Substitutions in a nanobody directed at a Methanobrevibacter protein

The target was a photosynthetic reaction centre cytoplasmic domain-containing protein from Methanobrevibacter, or possibly one domain of it: MRIKEDLINKEVLDGGAELIGKVVDVVMDKDTFEVTDLVIKKTGIADQIKAGGENVVPSELVKVIGDKILLKSDDDI

The starting binder was a nanobody: QVQLQESGGGLVQPGGSLRLSCAASGFKFSYTQMSWVRQAPGEGREWVSSISARGGVIYYDDSVKGRFTIARDNVKNTLYLLMDSLKSDDTAVYYCTTENYLQKGGPFTAVWGQGTQVTVSS

Co-folded model of the target and the binder:
Amino acid sequence: MRIKEDLINKEVLDGGAELIGKVVDVVMDKDTFEVTDLVIKKTGIADQIKAGGENVVPSELVKVIGDKILLKSDDDI
Amino acid sequence: QVQLQESGGGLVQPGGSLRLSCAASGFKFSYTQMSWVRQAPGEGREWVSSISARGGVIYYDDSVKGRFTIARDNVKNTLYLLMDSLKSDDTAVYYCTTENYLQKGGPFTAVWGQGTQVTVSS
Repeated sequence: MRIKEDLINKEVLDGGAELIGKVVDVVMDKDTFEVTDLVIKKTGIADQIKAGGENVVPSELVKVIGDKILLKSDDDI
Repeated sequence: QVQLQESGGGLVQPGGSLRLSCAASGFKFSYTQMSWVRQAPGEGREWVSSISARGGVIYYDDSVKGRFTIARDNVKNTLYLLMDSLKSDDTAVYYCTTENYLQKGGPFTAVWGQGTQVTVSS
């Protein structure tokens, strides 16, 4: 799997299958070279928070990487 | 049910310091990004800072960089904002907030606390 070609711009769905945004970056541990988080730029309806437009989600919350990324829900953890 | 409760606000002189706390319950705190937002009288809400679930990624608004420190304790389910070198422009009600995207069956929504007042006056 290649980060730029296979992850960047991939749409992300929450545990309820609602679109929350697209992957714009990854966070990697510099010592282990493991991807620890996905950086997701929000799309769709703006909320009341100006949080820079990004959610940083732990990679362990990823349930499936397919045409879209599906995140785990409360039932999965 | 998701609950957020802020505390630690008060009246301070310019140049003073305060530590805000936000007690969280009813959701998986250690899996969610947390944010501080403030609102001055007659103004809109202004984002202040965010911290990733694990604490490894931290964002600050330019107006608070170098003066404020966000932190979290995932054992105590508590979010913190350490505010140093306070100015009159920092006077506002401070809210902690999160977006709960783990909830099955519905769109994620922002959840807010009731806020804590910070007043910086000479």

The site combined a hydrophobic patch, around target V56, P58 and L61, with charged neighbours. From CDR1, binder Q33 hydrogen-bonded to the backbone of a target strand, while CDR2 rested on target V56 and P58. In CDR3, binder E99 paired with target K42, and binder L102 lay against target L61. Numbering is sequential along each chain and follows no antibody scheme, and every substitution is in the binder. All structures and binding effects were computed, not measured, and may be mistaken.

Trial 1 made T97->R, Y101->W and F108->L in CDR3, and predicted affinity was similar to that of the starting design, which remained the current lead. R97 formed a salt bridge with target D47, but W101 gave up the tyrosine's packing against target V57, while L108 still met target I20. Gains and losses may have cancelled.

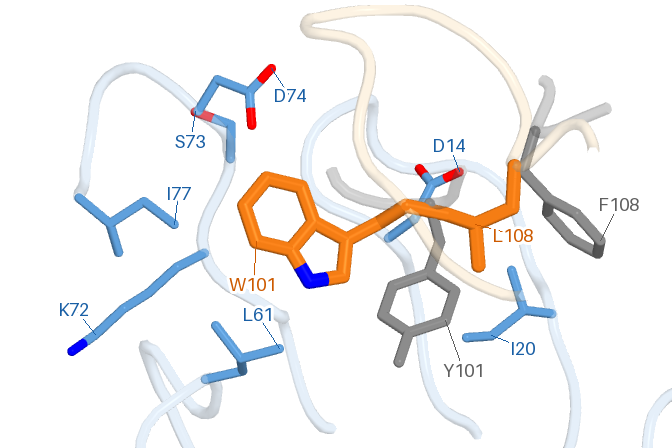
Y101->W and F108->L, with old side chains gray, new ones orange and target residues, including D14, I20 and K72, blue. Throughout, dashed lines are the polar contacts of just the one model drawn; only those that persist from model to model count as bonds in the text.

Trial 2, Y101->R alone, gave a predicted gain in affinity. Where tyrosine had touched target V57, arginine lay against target D14 and I20, with a salt bridge to D14 and a backbone hydrogen bond to target G15. Its long, positively tipped side chain probably suited an acid set beside a hydrophobic residue. This variant became the current lead.

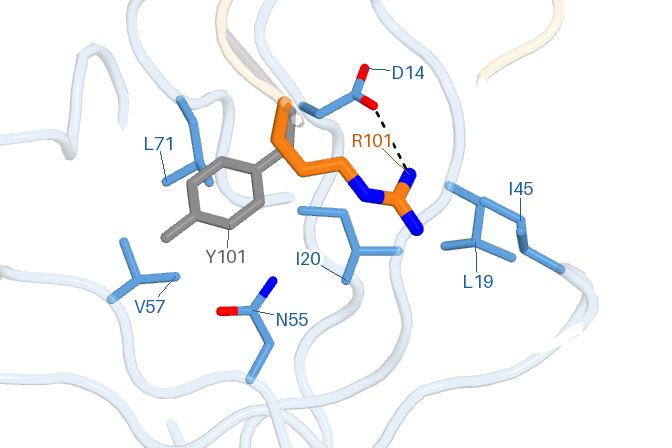
Y101->R with target D14, I20, N55 and V57.

In trial 3, modelled binding after Y31->R, T97->N and L102->D fell far below that of the current lead. All three original residues had packed against hydrophobic target side chains, among them L61, I77 and I49. Charged or polar replacements plausibly suited these poorly, but no reliable pose emerged to show it.

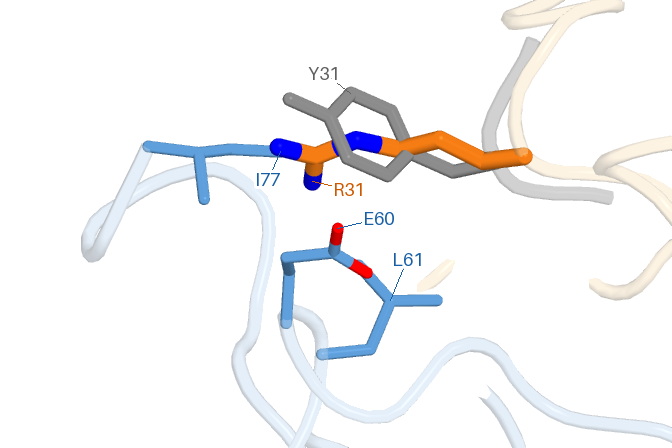
Y31->R with target E60, L61 and I77.

In trial 4, the substitutions S35->R, L102->D and F108->L greatly decreased predicted affinity. The binder shifted, R35 only grazed the target, and neither D102 nor L108 held a steady contact. Leucine 102 had supplied both packing and a backbone hydrogen bond to target D74, and an aspartate may have been unwelcome near that acid.

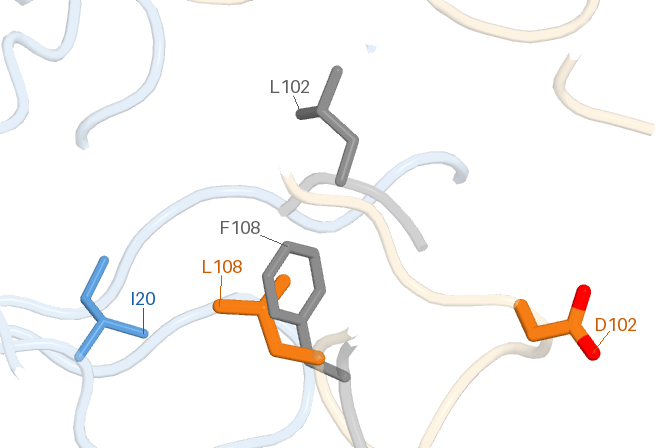
L102->D and F108->L with target I20, the old binder overlaid on the new pose.

When T109->H was modelled in trial 5, the complex was destabilized. Neither residue at this CDR3 position made steady contact with the target. Binder Q103 lost its backbone hydrogen bond to target G16, suggesting an indirect effect on the loop, but the contacts explained little more.

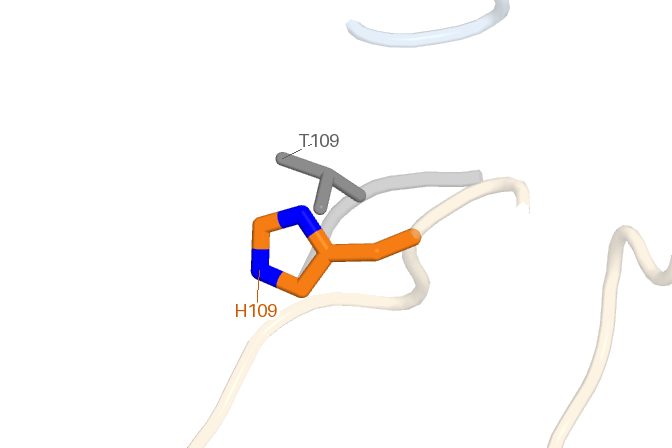
T109->H, with no target residue near enough to draw.

Trial 6 combined K28->P, N100->S and R101->Y, and predicted affinity was lower than the current lead's. Proline kept the packing on target I77 but lost the salt bridge to target D74. The restored tyrosine held none of arginine's contacts around target D14, and position 100 stayed out of contact. Either lost charge pair could have contributed.

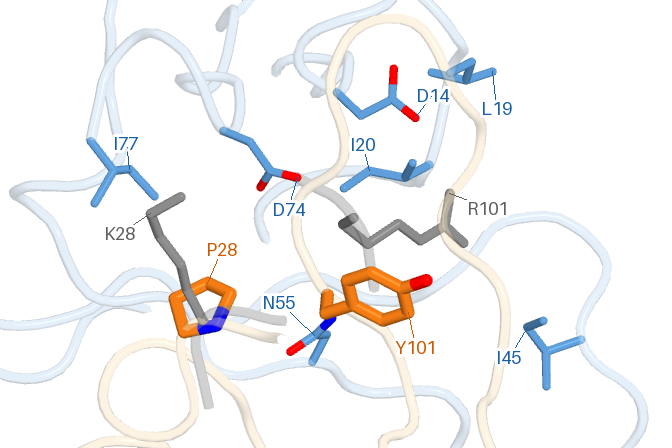
R101->Y and K28->P with target D14, I20, D74 and I77.

Trial 7, S52->T alone, brought a large predicted loss of affinity. This CDR2 serine had sat against target V56, and the variant could not be placed with confidence. Threonine adds only a methyl group, but it branches next to the backbone, so the position probably had little room to spare.

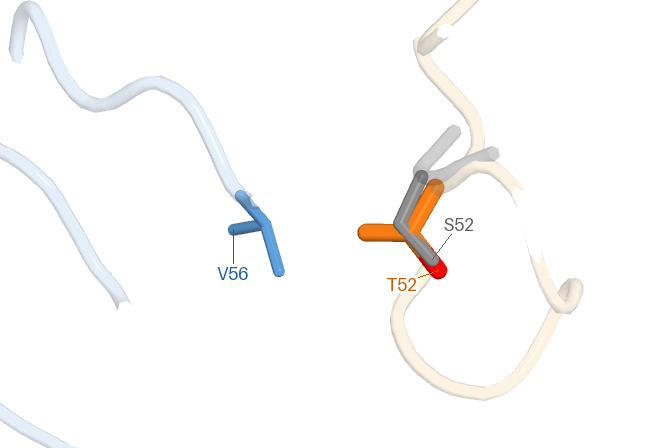
S52->T with target V56.

In trial 8, computed binding after Q33->L, E99->D and F108->H moved sharply downward, leaving no dependable pose. Leucine cannot make glutamine's side-chain hydrogen bonds to the backbone of target E54 and V56, and the shorter aspartate may have reached target K42 poorly. The effect of replacing F108, whose backbone had bonded to target E18, could not be separated.

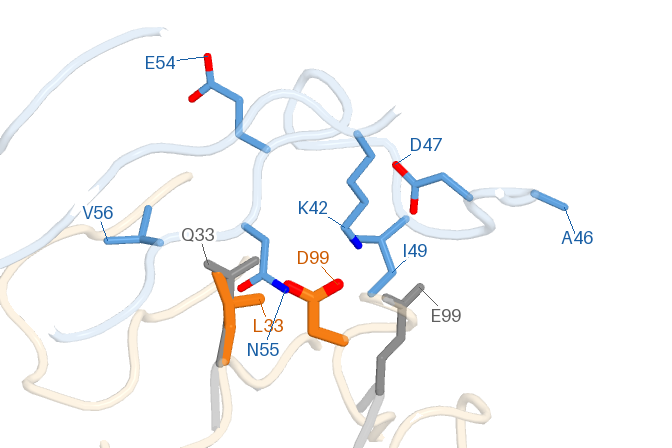
E99->D and Q33->L overlaid on the earlier pose, with target K42, E54 and V56.

In trial 9, the CDR3 substitutions R101->F, L102->K and Q103->I decreased predicted affinity. F101 packed against target D14, I20, V57 and L71 without arginine's salt bridge, and I103 traded a backbone bond to target G16 for contact with target S73 and D74. K102 lost leucine's hold around target L61. The new packing apparently did not repay these losses.

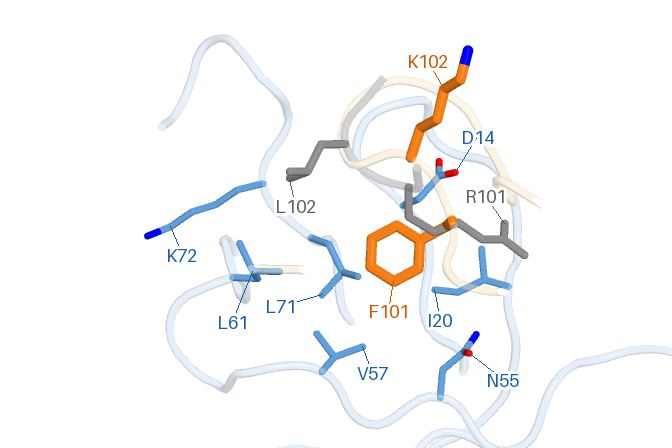
R101->F and L102->K with target D14, I20, V57, L61 and L71.

When K28->R, S50->D and V57->A were modelled in trial 10, the complex was strongly destabilized. R28 preserved lysine's contacts, making the CDR2 changes likelier causes. Binder D50 only brushed target K50, while the smaller A57 scarcely reached target V27 and V56, where valine had packed. Nearby, binder Y59 lost its hydrogen bond to target E54.

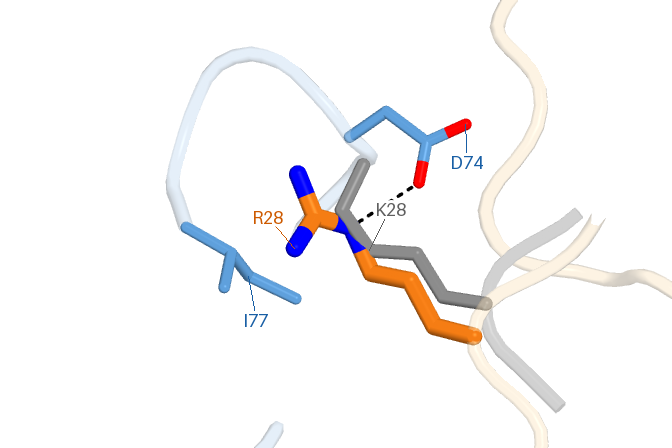
K28->R with target D74 and I77.

Trial 11 introduced M34->L, R101->F and L102->K, and predicted affinity was lower. Position 34 had no steady target contact before or after. The pose shifted, and positions 101 and 102 let go of the surfaces around target D14 and L61, suggesting that CDR3 had lost an anchor.

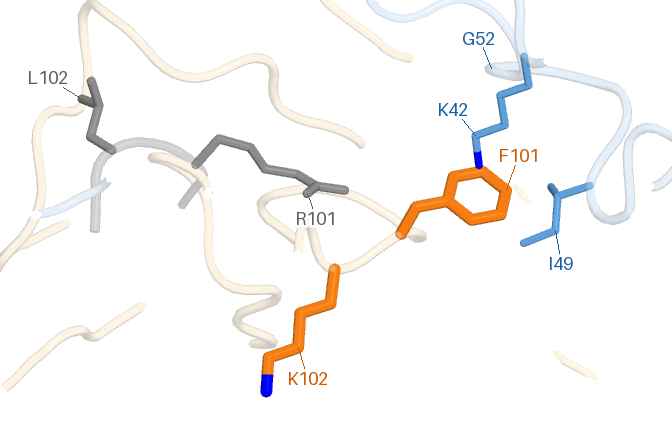
R101->F and L102->K with target K42, I49 and G52, the old binder overlaid on the new pose.

Trial 12, with K28->P, R54->Y and G56->N, produced a predicted gain in affinity. In CDR2, Y54 replaced arginine's salt bridge to target E60 with a hydrogen bond and packed against target T36, D37 and P58. N56 hydrogen-bonded to target D37, where glycine had made no steady contact, and binder Y31 gained a hydrogen bond to target E60. These additions seemingly outweighed the salt bridge to target D74 lost with K28. All three substitutions entered the current lead, joining R101.

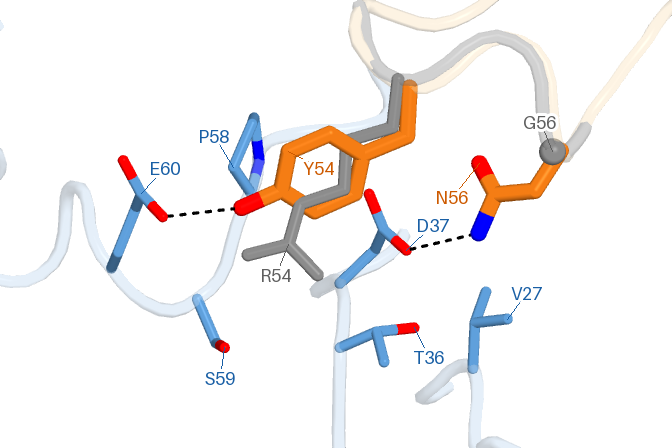
R54->Y and G56->N with target T36, D37, P58 and E60.

In trial 13, modelled binding after T97->A, R101->F and T109->H moved upward. F101 gave up the salt bridge to target D14 and packed on target I20 and N55. Positions 97 and 109, previously out of contact, now lightly touched target I49 and Q48, respectively. Binder E99 gained hydrogen bonds to the backbone of those same residues, so CDR3 may have settled better against this target loop. All three substitutions were carried into the current lead. Since T109->H alone had been unfavorable, its effect either depended on context or was outweighed here.

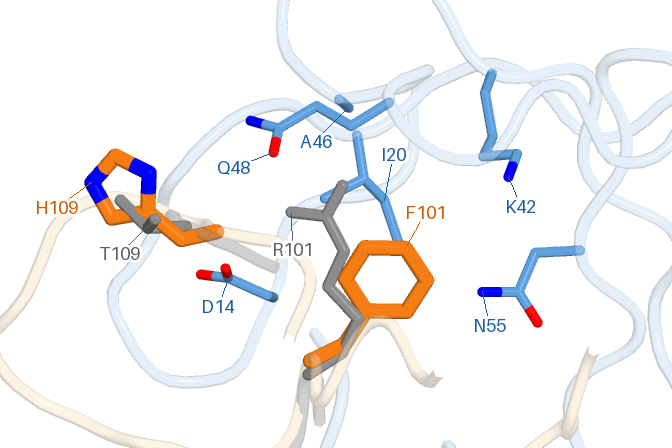
R101->F and T109->H with target D14, I20, Q48 and N55.

In trial 14, the substitutions A97->L, E99->W and A110->I greatly decreased predicted affinity. W99 packed on target I20, K42 and N55 but lacked glutamate's salt bridge and its hydrogen bonds to the target loop. L97 gained packing on target I49, whereas I110 largely lost it, along with a backbone bond to target Q48. Bulk appeared a poor exchange for these polar contacts.

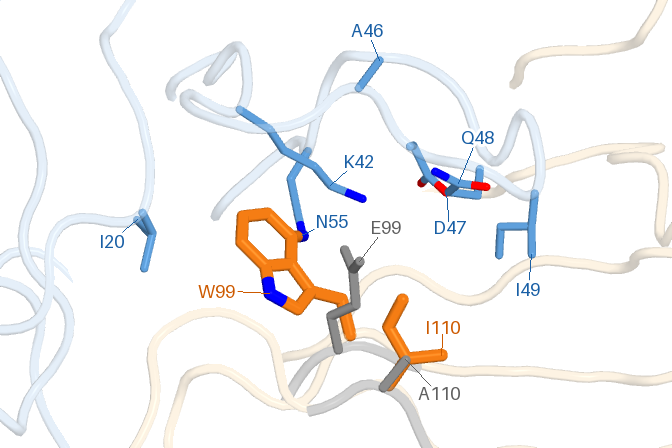
E99->W and A110->I with target I20, K42, Q48 and I49.

When S52->Y, N56->L and E99->N were modelled in trial 15, the complex was severely destabilized, and its geometry was uncertain. Each change offered a possible cause. Tyrosine could crowd target V56, leucine could not hydrogen-bond to target D37 as N56 had, and asparagine lacked the charge that had paired with target K42.

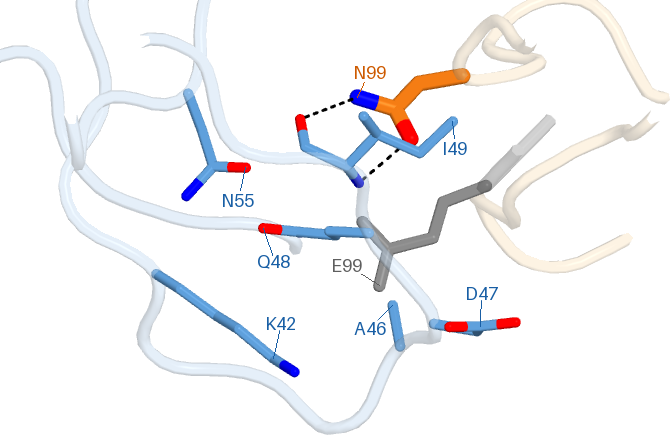
E99->N with target K42, Q48 and I49.

Trial 16 made S35->G, S50->V and F101->V, and predicted affinity was far lower than the current lead's. The serines' light contacts with target A51 disappeared, although V101 still met target I20 and also reached target V57 and L71. Binder Y59 lost its hold on target E54 and V56, hinting at a disturbance beyond the substituted positions.

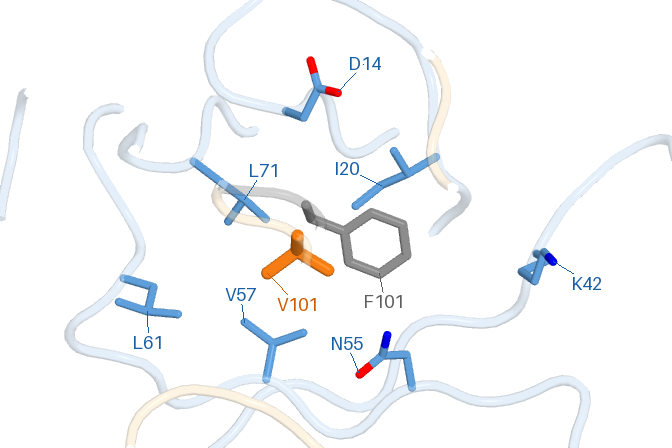
F101->V with target I20, N55, V57 and L71.

Trial 17, with A53->V, V57->L and L102->K, gave a large predicted loss of affinity and no trustworthy pose. Binder A53 had fitted against target P58, and binder V57 against target V27 and V56, so larger residues may have crowded CDR2. Lysine also introduced a charge where leucine had met target L61.

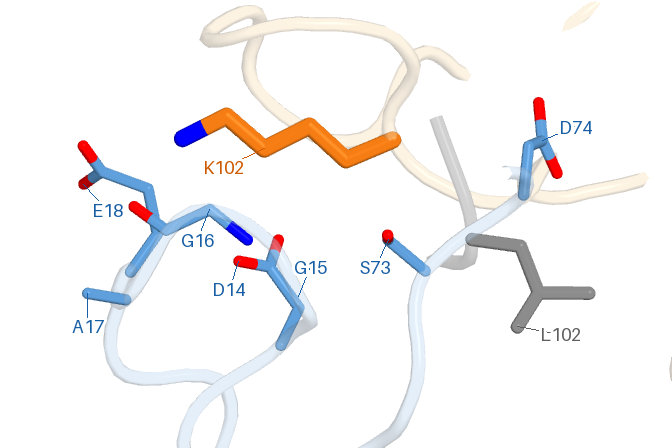
L102->K overlaid on the earlier pose, with target D14, E18, S73 and D74.

In trial 18, computed binding after S30->K, L102->K and Q103->V moved downward. Positions 30 and 103 had little or no target contact either way. K102 found a salt bridge with target D14 but abandoned leucine's packing on target L61 and S73 and its backbone bond to target D74. Binder F101 also left target I20, and the new charge pair apparently could not compensate.

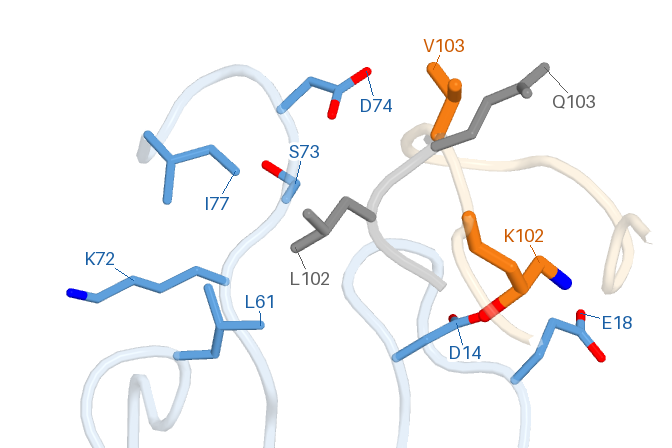
L102->K and Q103->V with target D14, L61, S73 and D74.

In trial 19, the substitutions Y31->F, Y54->W and V57->F sharply decreased predicted affinity. Both tyrosines' hydrogen bonds to target E60 vanished, although W54 bonded to target D37. The larger F57 kept valine's packing partners, but neighbouring binder Y59 lost contact with target E54 and V56. Missing hydroxyls and crowding may both have mattered.

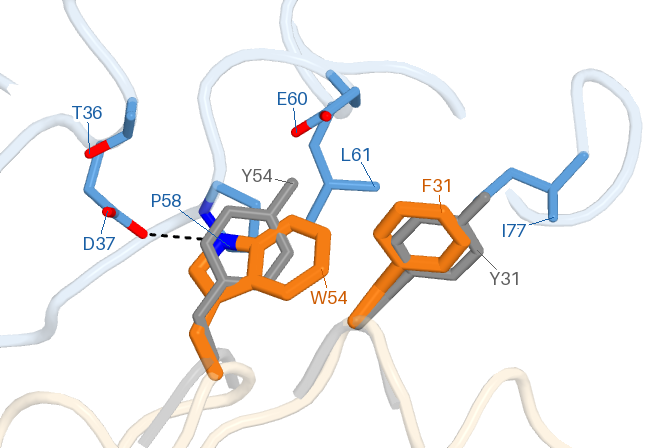
Y31->F and Y54->W with target D37, P58, E60 and L61.

The best design overall came from trial 13 and carried K28->P, R54->Y, G56->N, T97->A, Y101->F and T109->H. It was predicted to bind far better than the starting nanobody, with a confidently modelled interface.

Its sequence was: QVQLQESGGGLVQPGGSLRLSCAASGFPFSYTQMSWVRQAPGEGREWVSSISAYGNVIYYDDSVKGRFTIARDNVKNTLYLLMDSLKSDDTAVYYCATENFLQKGGPFHAVWGQGTQVTVSS

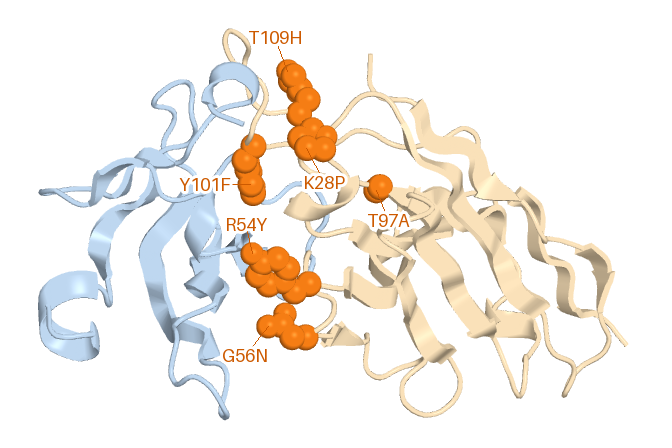
The whole final complex, with the target pale blue, the binder pale orange and side chains that differ from the start as orange spheres.

Taken together, the predictions favored a binder that combined close packing with well-placed hydrogen bonds. In CDR1 and CDR2, this meant tyrosines at 31 and 54, able both to pack and to bond to target E60, with N56 facing target D37 and binder Q33 and Y59 engaging the target strand at E54 and V56. Compact residues at binder positions 52, 53 and 57 covered target V56 and P58. In CDR3, the favored arrangement placed glutamate at 99 against target K42 and the loop at Q48 and I49, alanine at 110 beside that loop, and leucine at 102 on target L61. Binder K104, never varied, paired with target D75. Position 101 could meet target I20 with arginine or, in suitable company, phenylalanine.

The predictions disfavored enlarging binder S52, where even threonine alone was very costly. Every variant that put a charge at 102, replaced binder E99 or resized binder V57 also fared worse, although these changes always came with others and could not be blamed individually. Nor did a new salt bridge assure a predicted gain, so the safer course was to add contacts while preserving the packing and backbone hydrogen bonds already in place.